A surface rich in phenylalanine, isoleucine and leucine poses a problem of fit: a binder must cover the greasy side chains without crowding them, and also accommodate the polar groups scattered among them. Such was the site on segregation and condensation protein A from Staphylococcus, approached here with a 72-residue minibinder. All structures were modeled, so every effect on binding described here is a prediction, not a measurement.

Target sequence: METDESWDPNHTIDLTELIVAYQRVKNRVELNTPKSVEIRKETFTIQQATEQVTSRLKDKDHFNFFSLFTFSEPIEQVVTHFLAILEMSKAGIINIEQQRNFEDINIIRGVNYHFG

Starting binder: MSEEDKEADKVIDEGLEILKNNHPDVYKKLRKKANEPKTRKKLKKAIKRGKKKGISPNPTPFSGFLYLLKND

In the starting model, the binder's fourth helix lay against target F65, F66, V78, V79 and F82. Its first helix reached target I75, V79 and F82, and its third met target F102 and E103. Each design was made from, and compared with, the best one so far, called the template.

## Design 1: E17Q and H23Y

Compared with the template, the binder carrying E17Q and H23Y showed essentially no change in predicted affinity. Position 17 had no lasting contact with the target as either residue. Y23 kept the histidine's contact with target L83 and added V79, without evident benefit. The starting binder remained the template.

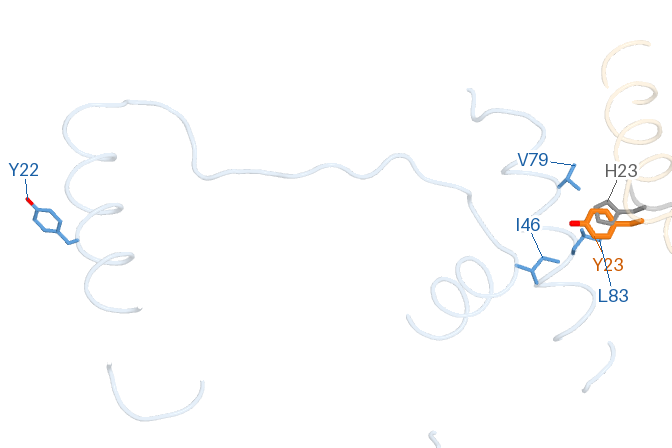
H23Y near target V79 and L83, with the old side chain gray, the new one orange and target residues blue. Here and below, any dashes link polar atoms that lie close in one sampled model; the text goes by what most predictions agree on, which may be fewer bonds.

## Design 2: S63L

The S63L variant was predicted to bind far worse. Binder S63 had nestled against target F65, F66 and I105 and hydrogen-bonded to the backbone of E103. The variant could not be placed reliably, so its contacts were unknown, but leucine was probably too bulky for this spot. The edit was dropped.

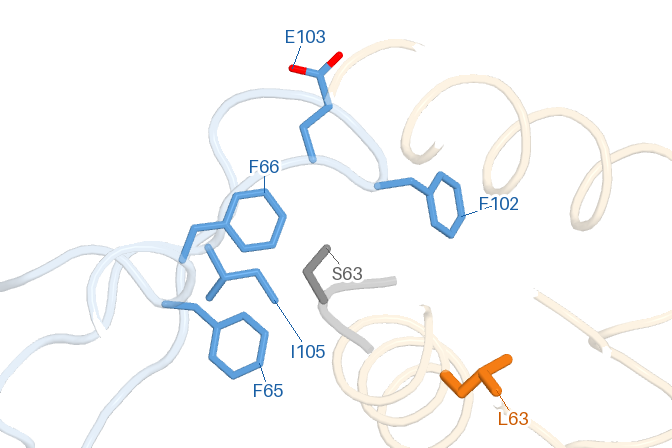
S63L overlaid on the template's pose, among target F65, F66, F102, E103 and I105.

## Design 3: N22R and G64F

N22R and G64F together greatly strengthened predicted binding. Binder N22 had made no lasting contact, whereas the long arginine hydrogen-bonded to target T80 and the backbone of E76. Binder G64 had only grazed target F102, and phenylalanine now set a ring against it. Both gains made chemical sense, though neither was tested alone. This design became the template.

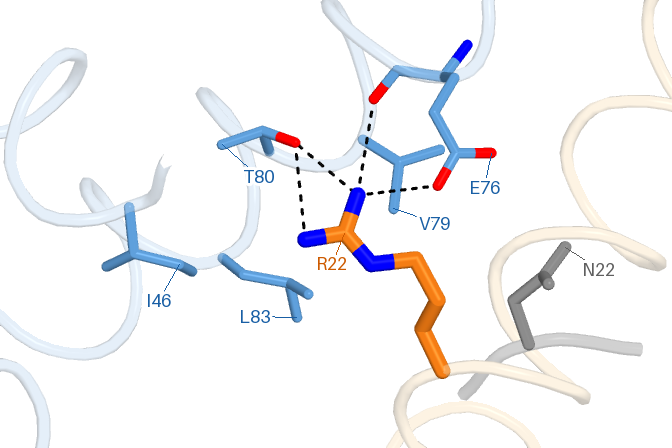
N22R beside target E76, V79, T80 and L83.

## Design 4: F62L and Y67F

For F62L with Y67F, the predicted verdict was an equivalent binder. L62 covered target V78, V79 and F82 as the ring had, and also reached target F65 and I75. F67 retained the tyrosine's contacts with target Q98 and F102, suggesting that the hydroxyl contributed little. The template was kept.

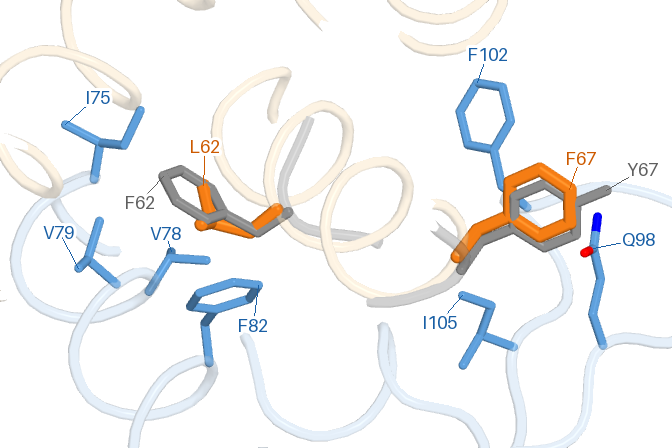
F62L and Y67F with target I75, V78, V79, F82, Q98 and F102.

## Design 5: P59A

Grafting P59A onto the template improved its predicted grip. Alanine stayed against target F66 and F69 but gave up V78, while binder K51 and P57 gained contact with target F71. The smaller residue may have let this end of the fourth helix settle more comfortably. The edit was carried forward in a new template.

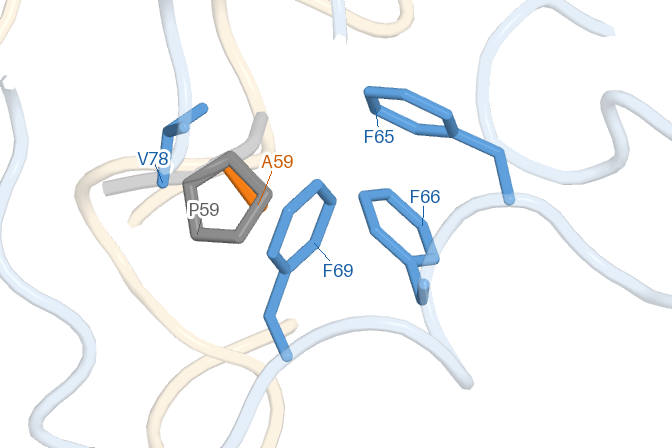
P59A among target F65, F66, F69 and V78.

## Design 6: H23W, I55Y and N58W

Relative to the template, the binder with H23W, I55Y and N58W showed a large loss of predicted affinity. W23 and Y55 merely kept the existing contacts with target L83 and F66, respectively. W58 added target V78 but lost the asparagine's hydrogen bond to the backbone of target E73. Binder R22 also lost contacts with target E76, V79 and T80, so the added bulk may have disturbed the fit. All three edits were discarded.

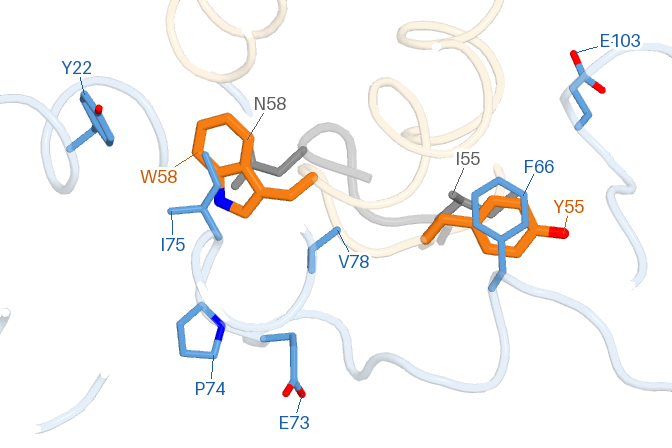
N58W and I55Y near target F66, E73, I75 and V78, with the old binder overlaid on the new pose.

## Design 7: S63A

With S63A, the binder was expected to hold the target about as well as before. The serine's hydrogen bond, which in this template went to the backbone of target F102, disappeared. Alanine stayed against target F65 and F66, added I105 and bonded through its own backbone to Q98. Beside the leucine result, this suggested that small size mattered more than the hydroxyl. The template did not change.

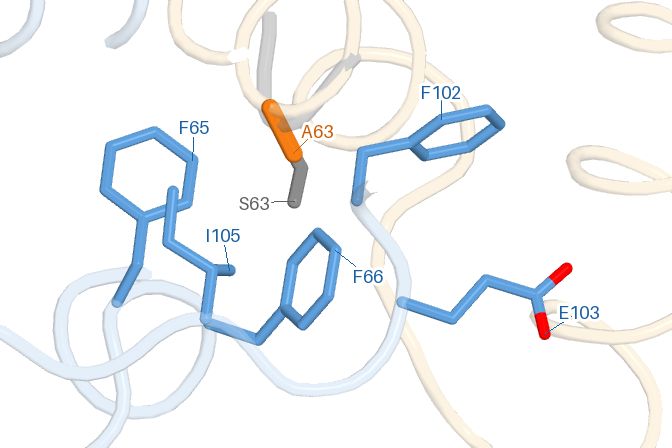
S63A beside target F65, F66, F102 and I105.

## Design 8: R22V and S63F

R22V and S63F sharply weakened modeled binding. In the template, binder R22 formed a salt bridge with target E76, hydrogen-bonded to its backbone and to T80, and lay along V79 and L83. Valine lost all of this, touching only target L18. F63 reached more hydrophobic surface than serine but lacked its hydrogen bond, and binder R49 lost its salt bridge to target E103. Either edit could have been responsible, and neither was kept.

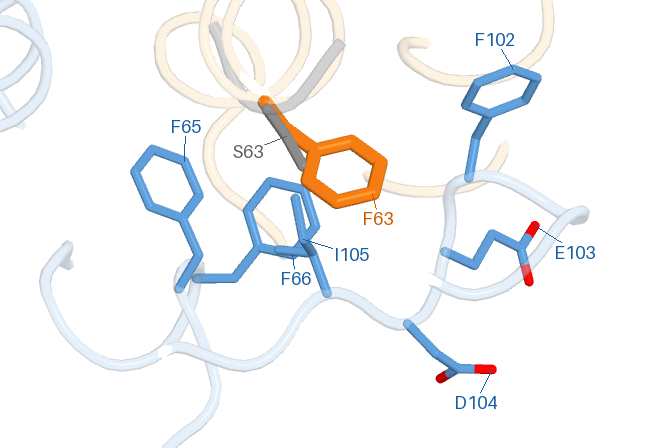
S63F among target F65, F66, F102 and I105, with the old binder overlaid on the new pose.

## Design 9: L19F and K70P

The pairing of L19F and K70P was judged a much poorer binder in the prediction. F19 added target L83 to the leucine's contact with F82, but binder V26 lost target F82 and L86. P70 gave up the lysine's contact with target I96, and proline, lacking a backbone NH, may have distorted the end of the helix. The template stood.

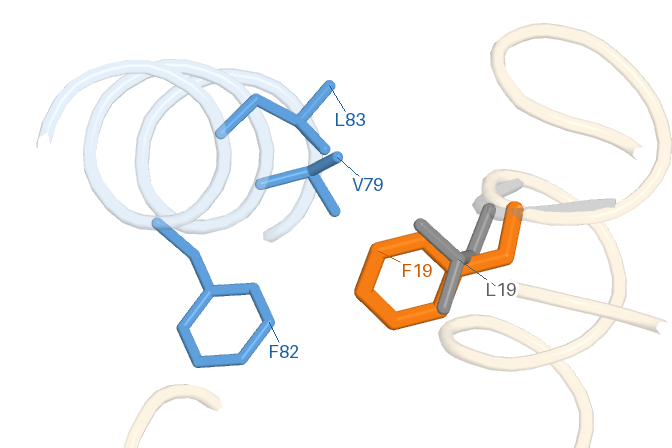
L19F beside target V79, F82 and L83.

## Design 10: A46Q, A59I and K70H

Adding A46Q, A59I and K70H loosened the template's predicted hold. Q46 and H70 gained hydrogen bonds to the target backbone, at N101 and I96 respectively. I59 touched target F66 and F69 just as alanine had, but the contacts of binder K51 and P57 with target F71 vanished. Those had arrived with P59A, hinting that a larger residue undid its benefit. The edits were set aside.

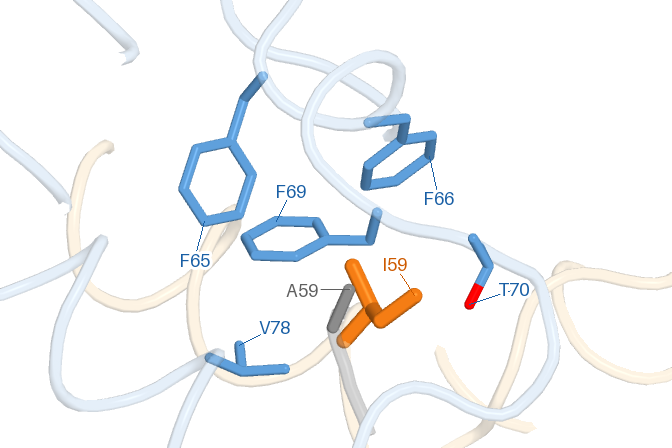
A59I among target F65, F66, F69 and V78.

## Design 11: E14Q, P57E and F65L

Against the template, the binder bearing E14Q, P57E and F65L showed a steep fall in computed affinity. Position 14 only brushed target I75 either way, and L65 still met target F82. E57 lost the proline's contact with target F71, while binder L43 and A46 parted from target F102. Poorer coverage of these rings was a plausible cause, and the template was retained.

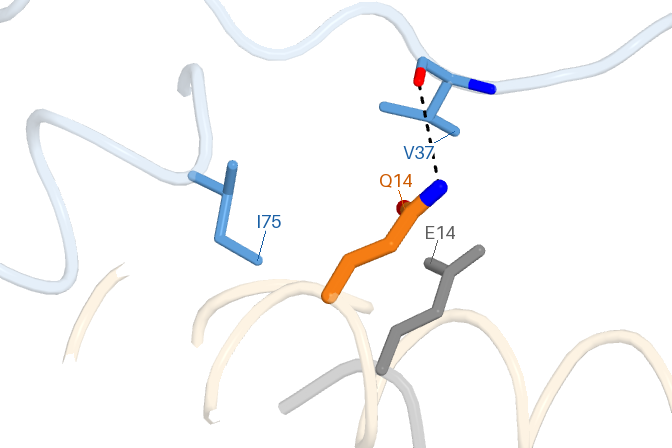
E14Q near target V37 and I75.

## Design 12: H23F, L43F and K70Y

The variant with H23F, L43F and K70Y was predicted to bind less well. F23 spread from target L83 onto V79 and F82, and Y70 added a hydrogen bond to target S89. However, F43 scarcely reached target F102, where leucine had rested, and binder I18 and R22 lost contacts around target E76. The new rings apparently cost more than they gained, and none was adopted.

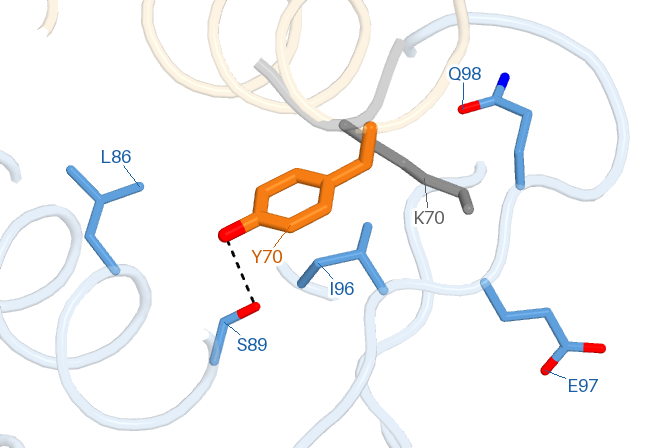
K70Y beside target L86, S89, I96 and Q98.

## Design 13: R22I and L66F

R22I and L66F weakened predicted binding. Binder F66 extended the leucine's hydrophobic contacts to target L86 and I105. I22, however, kept only target L83 and could not replace the arginine's polar bonds to E76 and T80. That loss was the likelier cause, though the edits were not separated. The template stayed.

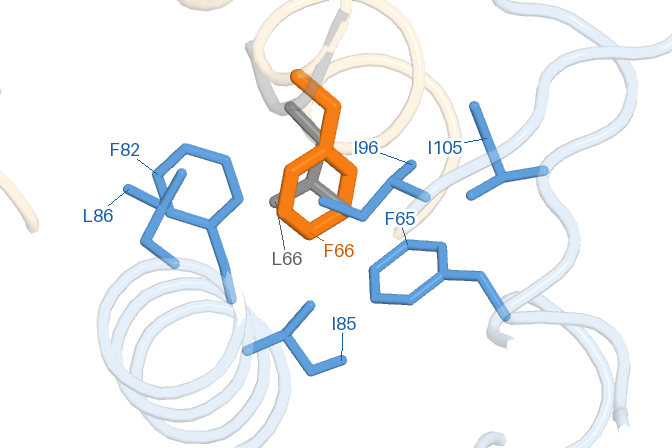
L66F among target F65, F82, I85, L86, I96 and I105, with the old binder overlaid on the new pose.

## Design 14: L19Y and A59L

For L19Y with A59L, the computed verdict was a severely impaired binder. Binder L19 had rested on target F82, and A59 on target F66 and F69. No trustworthy arrangement emerged to show the new contacts. Crowding was a reasonable guess, since earlier designs enlarging either position had also fared badly. Both edits were dropped.

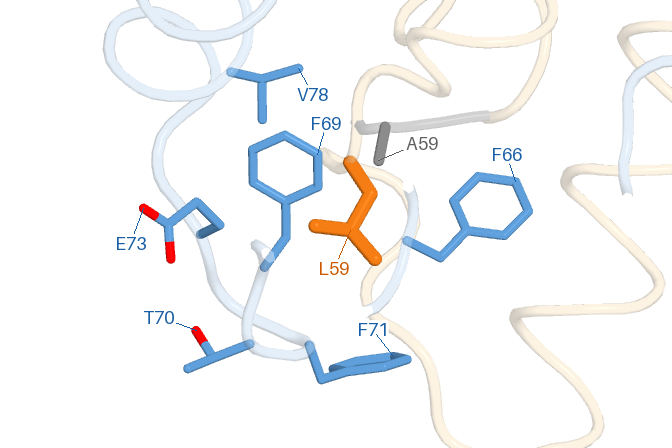
A59L overlaid on the template's pose, near target F66, F69, F71 and V78.

## Design 15: T60M and F62M

Introducing T60M and F62M left the predicted grip about unchanged. M60 lay against target F66, F102 and E103, where threonine had made only glancing contact, and M62 reproduced the phenylalanine's contacts. Binder R22 lost its bond to the backbone of target E76, perhaps offsetting any gain. The template was kept.

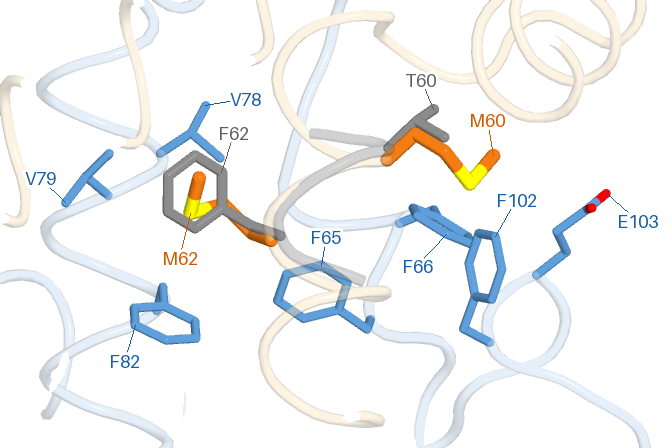
F62M and T60M with target F65, F66, V78, V79, F82, F102 and E103.

## Design 16: I55E, S63A and L66Y

Compared with the template, the binder carrying I55E, S63A and L66Y showed a gain in predicted affinity. E55 still touched target F66, and A63 repeated its earlier contacts. Y66 kept the leucine's partners, added target L86 and I105, and hydrogen-bonded to the backbone of target F82. Since S63A alone had been neutral, tyrosine's blend of ring and hydroxyl was an attractive explanation, although I55E could also have contributed. All three edits were kept.

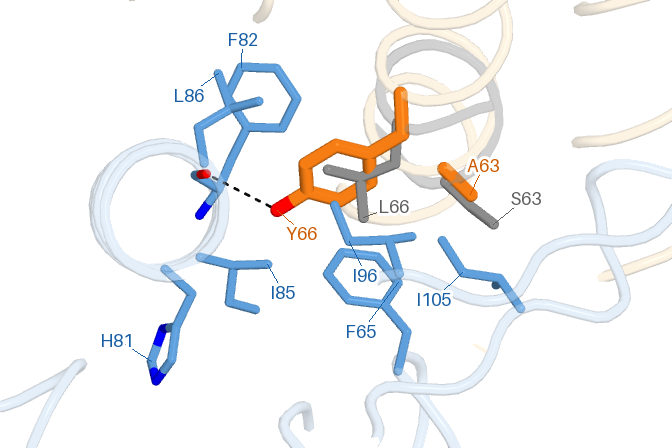
L66Y and S63A among target F65, F82, I85, L86, I96 and I105.

## What this target wants

Design 16 was the best overall, combining N22R, I55E, P59A, S63A, G64F and L66Y. It was confidently modeled and predicted to bind far better than the starting binder.

Final binder: MSEEDKEADKVIDEGLEILKNRHPDVYKKLRKKANEPKTRKKLKKAIKRGKKKGESPNATPFAFFYYLLKND

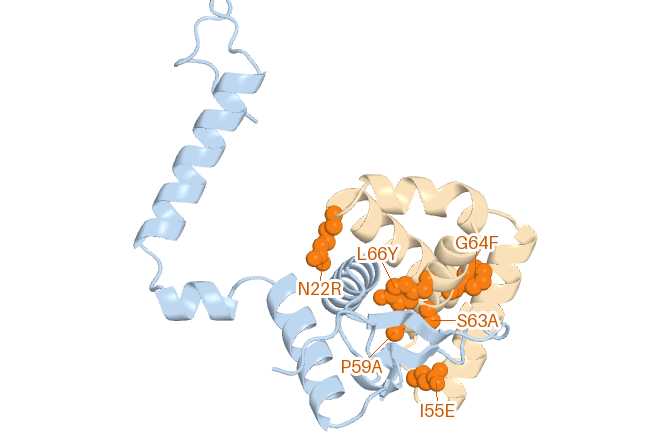
The final complex, with the target pale blue, the binder pale orange and side chains that differ from the start as orange spheres.

The predictions favored a hydrophobic fourth helix with side chains sized to their surroundings. Binder positions 59 and 63, both against target F66, did best when small: alanine at 59, and alanine or serine at 63. Position 62, over target V78, V79 and F82, accepted phenylalanine, leucine or methionine. The improved designs placed phenylalanine at 64 against target F102, tyrosine at 66 beside target F82 and I96, and arginine at 22 bonding to target E76 and T80, although none of these was tested alone.

The models argued against bulk at binder position 63 and, less directly, at 19, 58 and 59. They also disfavored designs that replaced binder R22 with a hydrophobic residue, removed P57 from target F71 or put proline at 70. Extra contacts alone were a poor guide, since designs that gained them while losing established ones often fared worse.